# An antibody Fv against an archaeal RelE/ParE family toxin

A glutamine on a helix of the target, an archaeal RelE/ParE family toxin from a type II toxin-antitoxin system, hydrogen-bonds to both variable domains of the starting antibody. Nearby lies a patch of leucine and valine bordered by charged residues. All structures and binding effects described here are computed, not measured.

Target sequence: MYQVELTKLAKQFLKKLSQQNAELILKKVHTLRDNPFPKLKKLKGSKLWRLRIANYRAVIDVIISGKKIRVLRIGHRKNIY

Starting Fv: VH: QVQLQESGPGLVKPSETLSLTCTVSGFSVSESFLHWVRQAPGKGLEWLGVIRVWFGTTYNTPFTSRLTISVDTSKNQFSLKLSSVTAADTAVYYCARFHNGALDHWGQGTLVTVSS VL: EIVLTQSPDFQSVTPKEKVTITCRASQSVGTLLHWYQQKPDQSPKLLIKHASTLHSGIPSRFSGSGSGTDFTLTINSLEAEDAATYYCQQSQSNPLTFGQGTKLEIK

A model of the two together, with the target as the first chain:
Amino acid sequence: MYQVELTKLAKQFLKKLSQQNAELILKKVHTLRDNPFPKLKKLKGSKLWRLRIANYRAVIDVIISGKKIRVLRIGHRKNIY
Amino acid sequence: QVQLQESGPGLVKPSETLSLTCTVSGFSVSESFLHWVRQAPGKGLEWLGVIRVWFGTTYNTPFTSRLTISVDTSKNQFSLKLSSVTAADTAVYYCARFHNGALDHWGQGTLVTVSS
Amino acid sequence: EIVLTQSPDFQSVTPKEKVTITCRASQSVGTLLHWYQQKPDQSPKLLIKHASTLHSGIPSRFSGSGSGTDFTLTINSLEAEDAATYYCQQSQSNPLTFGQGTKLEIK
């Protein structure tokens, strides 16, 4: 349904992680393809969304007209602030 | 159901390029971390590198200048090229899938001998 | 790079006995340590993942334990078919690394 895209910044973060943690994050992101919005929380003052993955958070742009999910960045929950 | 199968020439001359293909069934190469591992005769396992379609590659340090791993999603295959080979590159080469935290499926392996 | 050192390199064992193989990491790998069995002329086979989780289809006589830097593979009642070389492998960081292997033979 929705196509998933990762930015360079998101990919760079995933490459620092163990393959197990990268796999965990990618599996969670993949679950957004058929119905993204129930799993996302809207960020205040923004058109962007947040996805929670264990100790990680992803900042996501959902492009409804193009049916794309763009993962803009990924970080550890402690570093999102 | 999940299967990986290595193929390619069993004999390669020194200084030439070793080229192998792993054909995959039961899962898509676009959805998994895909690995190459080798084992010299009578020796242990040596990790060569990994590819993931969205990320690209990571190579083990000794191989960064000689190794290329690539994916052909239309054929559900991924490949290894190792340039400038010597007798030290003689080994059984395995392809493997990383899934649910470990290398859970391996190909049968193919012996590549580097000899004049 | 994380170096994994197995002990022993080789062990000759009697059927029905308990066998213990250790793996020590040069730095912490948490629980991201896995065990593989390789019989002669065969590819490696996943036995245990995440230090202690038995892989599907593996007999319950195999077990694993440990975290951080010290890990153990145990075979509680050795069977003749368990003659093989055993490898630990870490997935905490790239490059992925394997122990040097432990060869088990049957007396």

Numbering is sequential along each chain, making the glutamine target Q19. Antibody residues are marked VH or VL, and each variant is compared with the baseline, the best design so far.

## 1. VH F33S+H35Y+R52F

In CDR-H1, VH F33 rests against target E23 and L26, and VH H35 hydrogen-bonds to target Q19. In CDR-H2, VH R52 grazes target L26. Changing them to serine, tyrosine and phenylalanine seems to diminish predicted affinity. No reliable pose emerges, so lost packing and crowding near the glutamine are only possible causes.

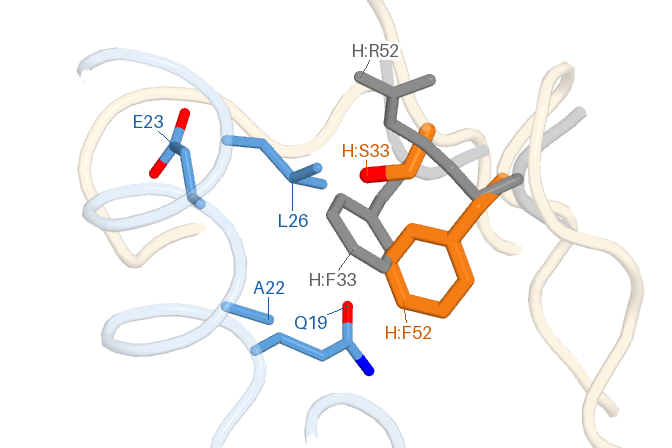
VH F33S and R52F are overlaid on the baseline pose near target Q19, A22, E23 and L26, with old side chains gray, new ones orange and target residues blue. The close-ups each come from a single predicted structure, whose polar contacts are dashed; the text follows the consensus of the predictions, so the two can differ.

## 2. VH W54Y

VH W54, in CDR-H2, covers target V4, L6 and L26. One would expect the tyrosine variant to bind about as tightly as the baseline, which stays in place. The new ring meets target V4 and H30 and hydrogen-bonds to H30 and R33, while VH R52 settles against target L26. These gains may offset the reduced hydrophobic cover.

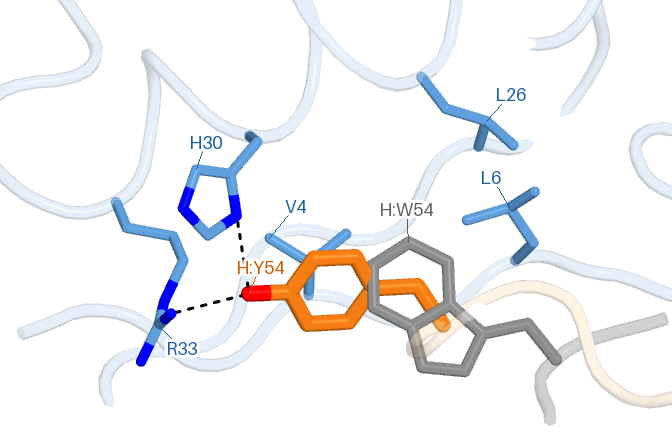
VH W54Y is shown with target V4, L6, L26, H30 and R33.

## 3. VH H35T+W54T+G101N

Threonines replace VH H35, bonded to target Q19, and VH W54, on the hydrophobic patch. Asparagine replaces VH G101 in CDR-H3, whose backbone bonds to target E23. It would seem that these changes leave predicted affinity lower. The complex cannot be modelled with confidence; the threonines may be too short, but no single change can be blamed.

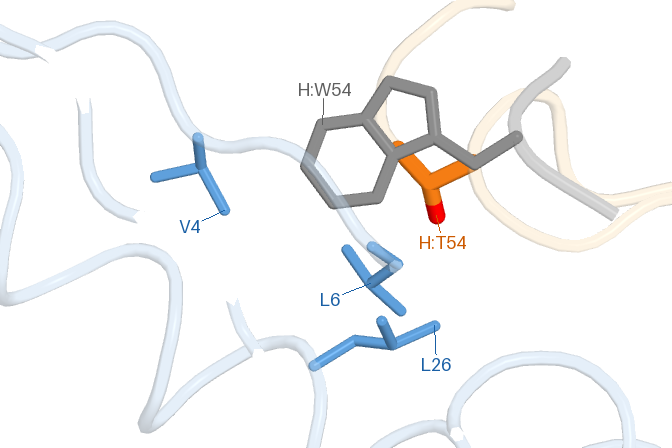
VH W54T is shown with target V4, L6 and L26.

## 4. VH F33G+N100Y+G101R

All three original residues contact target E23, VH F33 by packing and VH N100 and G101 through their backbones. VH N100 also bonds to target K27. The combination seems to diminish predicted affinity sharply, and yields no dependable pose. Removing a ring while adding bulk to CDR-H3 plausibly disrupts the fit around the glutamate.

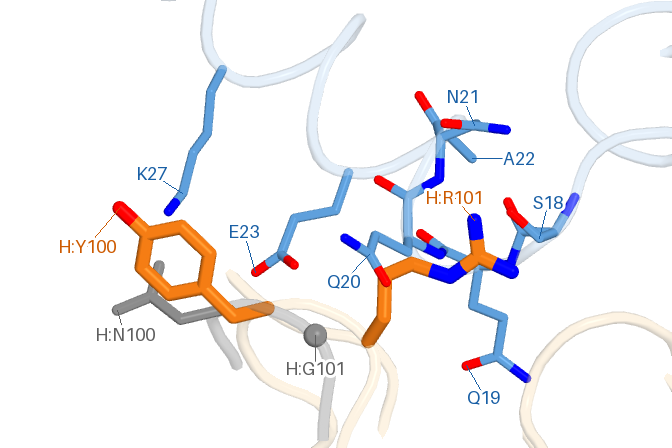
VH N100Y and G101R are overlaid on the baseline pose beside target S18 through E23 and K27.

## 5. VH H35K

Here only VH H35, the partner of target Q19, changes. One would expect the lysine variant to bind more weakly than the baseline. Its placement is uncertain, but a flexible, charged chain is probably a poor substitute for a compact hydrogen-bonding ring.

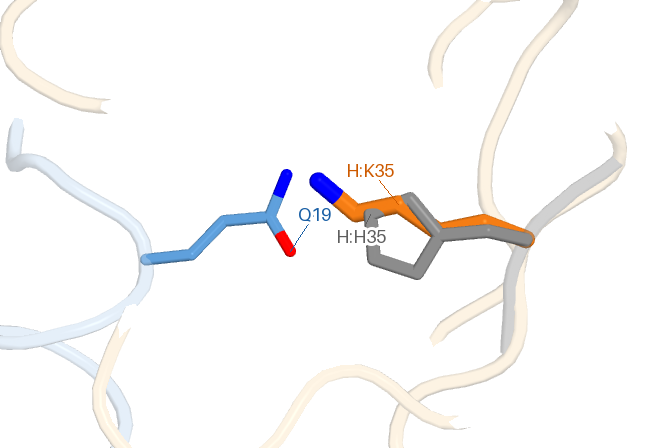
VH H35K is overlaid on the baseline pose beside target Q19.

## 6. VL N94D

VL N94, in CDR-L3, also hydrogen-bonds to target Q19. It would seem that aspartate leaves predicted affinity higher, and this variant replaces the starting design as the baseline. The same bond persists, so the contacts do not explain the gain, though a negative charge may suit this lysine-rich helix.

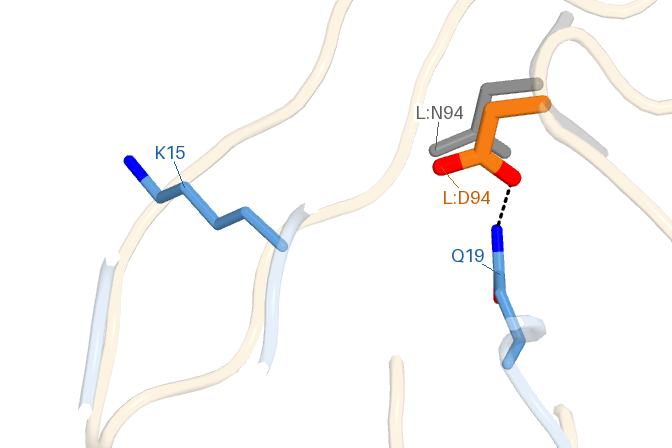
VL N94D is shown with target K15 and Q19.

## 7. VL S91E

VL S91, in CDR-L3, lies just within reach of target S18 and Q19. Glutamate seems to diminish predicted affinity. It only brushes those residues and target Q20, so it may bring a charge to the interface without a compensating partner.

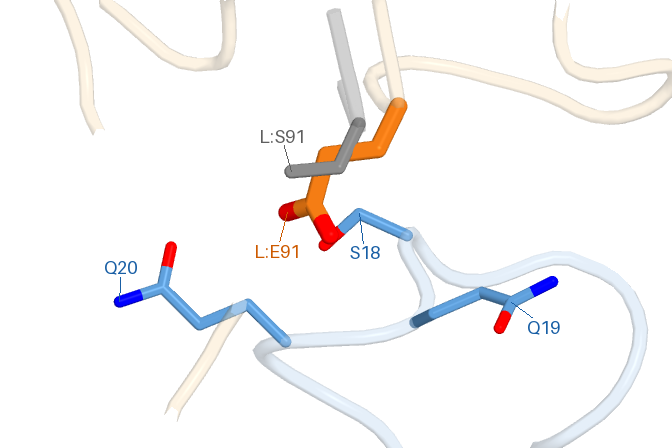
VL S91E is shown with target S18, Q19 and Q20.

## 8. VH W54Y+F55Y + VL D94N

In the current baseline, VH W54 leans on and hydrogen-bonds to target H30. VH F55 contacts target K11, L14, K15 and L26, its backbone bonding to K15. VL D94, here reverting to asparagine, bonds to target Q19. One would expect this variant to bind far more tightly, and it becomes the baseline.

VH Y54 spans target V4, L6, L26 and H30, keeping the H30 bond. VH Y55 covers target L14, K15 and L26, and VL N94 holds target Q19. VH R52 gains a salt bridge to target E23 and contact with L26, and the VH T57 backbone bonds to target K15. Meanwhile, VH F98 and N100 release target E23, and the latter also loses target K27.

The paired tyrosines may seat CDR-H2 better. However, VH W54Y alone is roughly neutral in variant 2, and no individual change can take the credit.

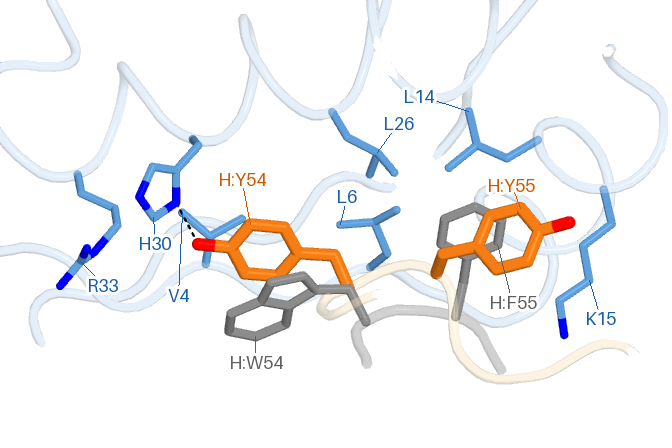
VH W54Y and F55Y are shown with target V4, L6, L14, K15, L26, H30 and R33.

## 9. VH Y54T

VH Y54 links the hydrophobic patch to target H30. It would seem that threonine leaves predicted affinity lower. It merely skims this surface, while VH R52 loses its salt bridge and VH F33 its contact with target Q19. The position probably needs the reach that tyrosine and tryptophan share.

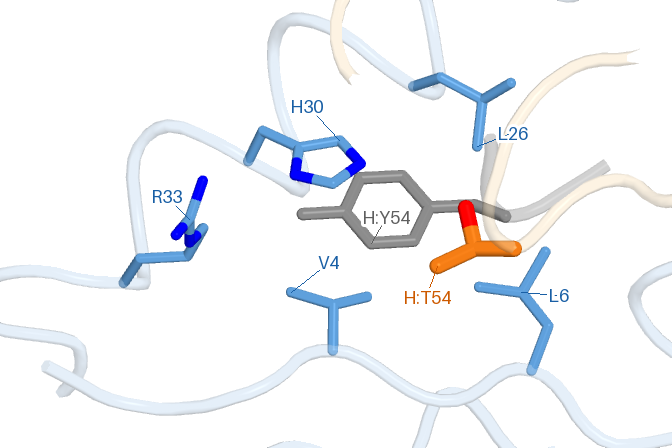
VH Y54T is shown with target V4, L6, L26, H30 and R33.

## 10. VH T58Y

VH T58, in CDR-H2, makes only glancing contact with target K15. Tyrosine seems to enhance predicted affinity and is carried forward. Its ring lies against target K15, to which the VH Y55 backbone now bonds, and VL N94 switches from target Q19 to the K15 backbone. An aromatic face likely suits the long aliphatic stem of the lysine.

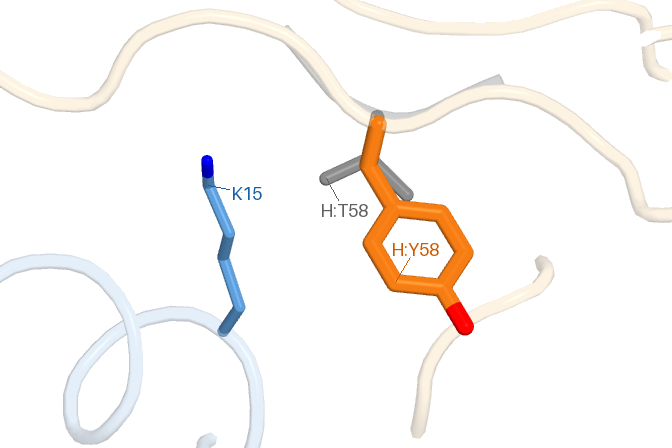
VH T58Y is shown with target K15.

## 11. VH R52N

VH R52 forms a salt bridge with target E23 and rests on L26. One would expect the asparagine variant to bind about as tightly, and the baseline is retained. The bridge disappears, as does the contact of VH F33 with target Q19. Perhaps in compensation, VH F98 and N100 regain target E23, and VH E31 meets target H30.

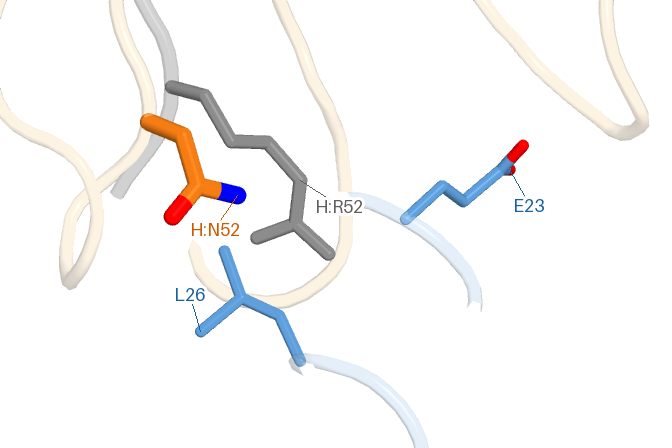
VH R52N is shown with target E23 and L26.

## 12. VH R52T+Y58R+F98G

VH R52 engages target E23 and L26, VH Y58 covers target K15, and VH F98, in CDR-H3, sits against target Q19 and Q20. It would seem that replacing all three leaves predicted affinity much lower. No trustworthy pose results. Lost aromatic packing and a positive charge beside the lysine could both contribute.

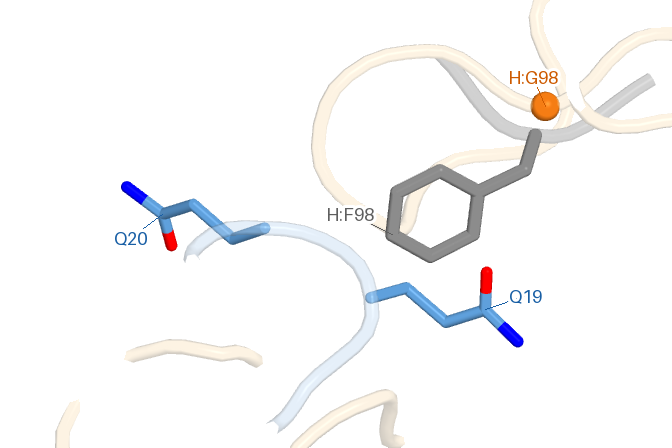
VH F98G is shown with target Q19 and Q20.

## 13. VH Y55W

VH Y55 nestles among target L14, K15, A22 and L26. Tryptophan seems to diminish predicted affinity. It keeps the backbone bond and most of the packing but loses target A22. VH Y58 also leaves target K15, and VL N94 returns to target Q19, suggesting that the larger ring unsettles its neighbours.

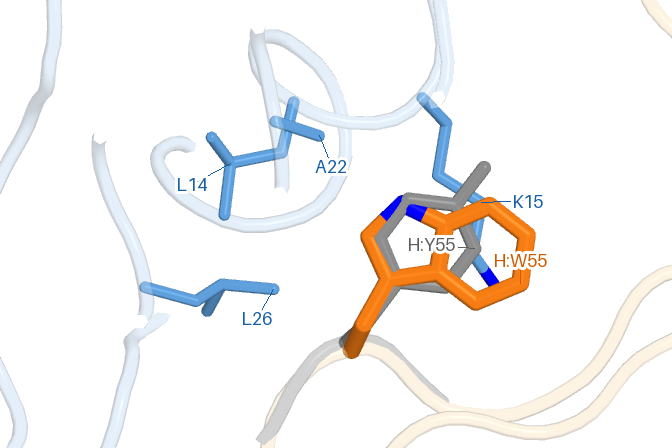
VH Y55W is shown with target L14, K15, A22 and L26.

## 14. VL Q92H

VL Q92, in CDR-L3, scarcely reaches target L17 and S18. One would expect the histidine variant to bind about as tightly as the baseline, and it is not adopted. Its contacts are equally faint, consistent with a peripheral position.

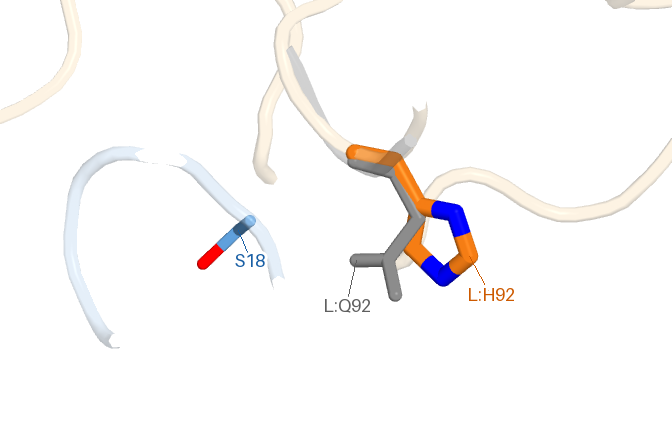
VL Q92H is shown with target S18.

## 15. VH F98V

VH F98 lies against target Q19 and Q20. It would seem that valine leaves predicted affinity lower. It only grazes target Q19, and a new contact between VL L96 and that glutamine apparently cannot replace the broad ring.

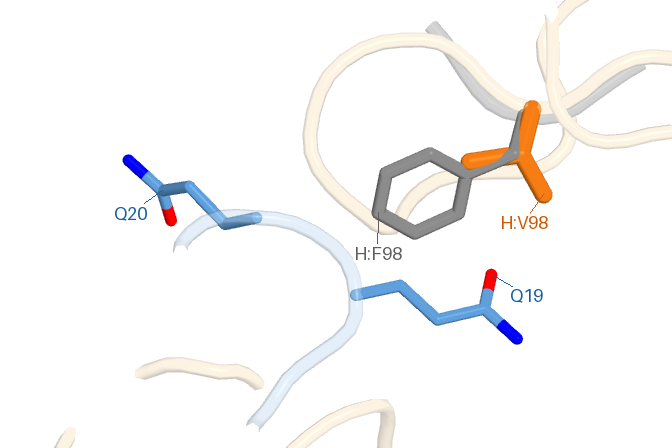
VH F98V is shown with target Q19 and Q20.

## What the target wants from a binder

The best design is variant 10, which carries VH W54Y+F55Y+T58Y. It has a confidently modelled interface and is predicted to bind far more tightly than the starting Fv.

Final Fv: VH: QVQLQESGPGLVKPSETLSLTCTVSGFSVSESFLHWVRQAPGKGLEWLGVIRVYYGTYYNTPFTSRLTISVDTSKNQFSLKLSSVTAADTAVYYCARFHNGALDHWGQGTLVTVSS VL: EIVLTQSPDFQSVTPKEKVTITCRASQSVGTLLHWYQQKPDQSPKLLIKHASTLHSGIPSRFSGSGSGTDFTLTINSLEAEDAATYYCQQSQSNPLTFGQGTKLEIK

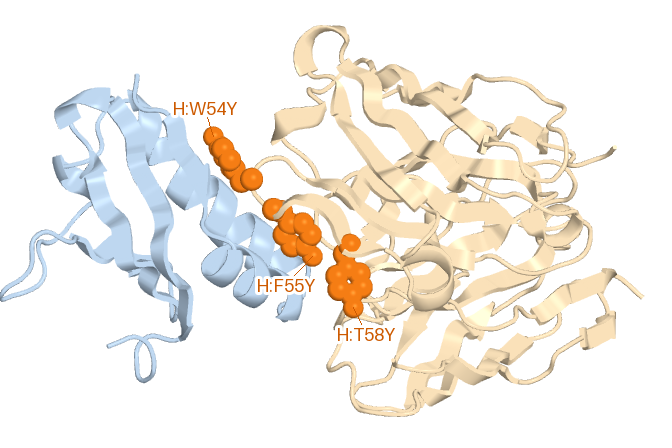
The final complex is shown with the target pale blue, the antibody pale orange and the side chains that differ from the start as orange spheres.

The predictions favor an aromatic CDR-H2: a large ring at VH 54 over target V4, L6, L26 and H30, tyrosine at VH 55 among target L14, K15, A22 and L26, and tyrosine at VH 58 along target K15. Around target Q19 and Q20, they favor a hydrogen-bonding histidine at VH 35 and phenylalanine at VH 98. VH F33, VL H50 and the VH T57 backbone also make contacts, though none is tested alone.

There is more latitude at VH 52, VL 92 and VL 94. Aspartate at VL 94 improves predicted binding in the starting design but is untested alongside the tyrosines. The predictions disfavor small side chains at VH 54 and 98, tryptophan at VH 55, lysine at VH 35 and glutamate at VL 91.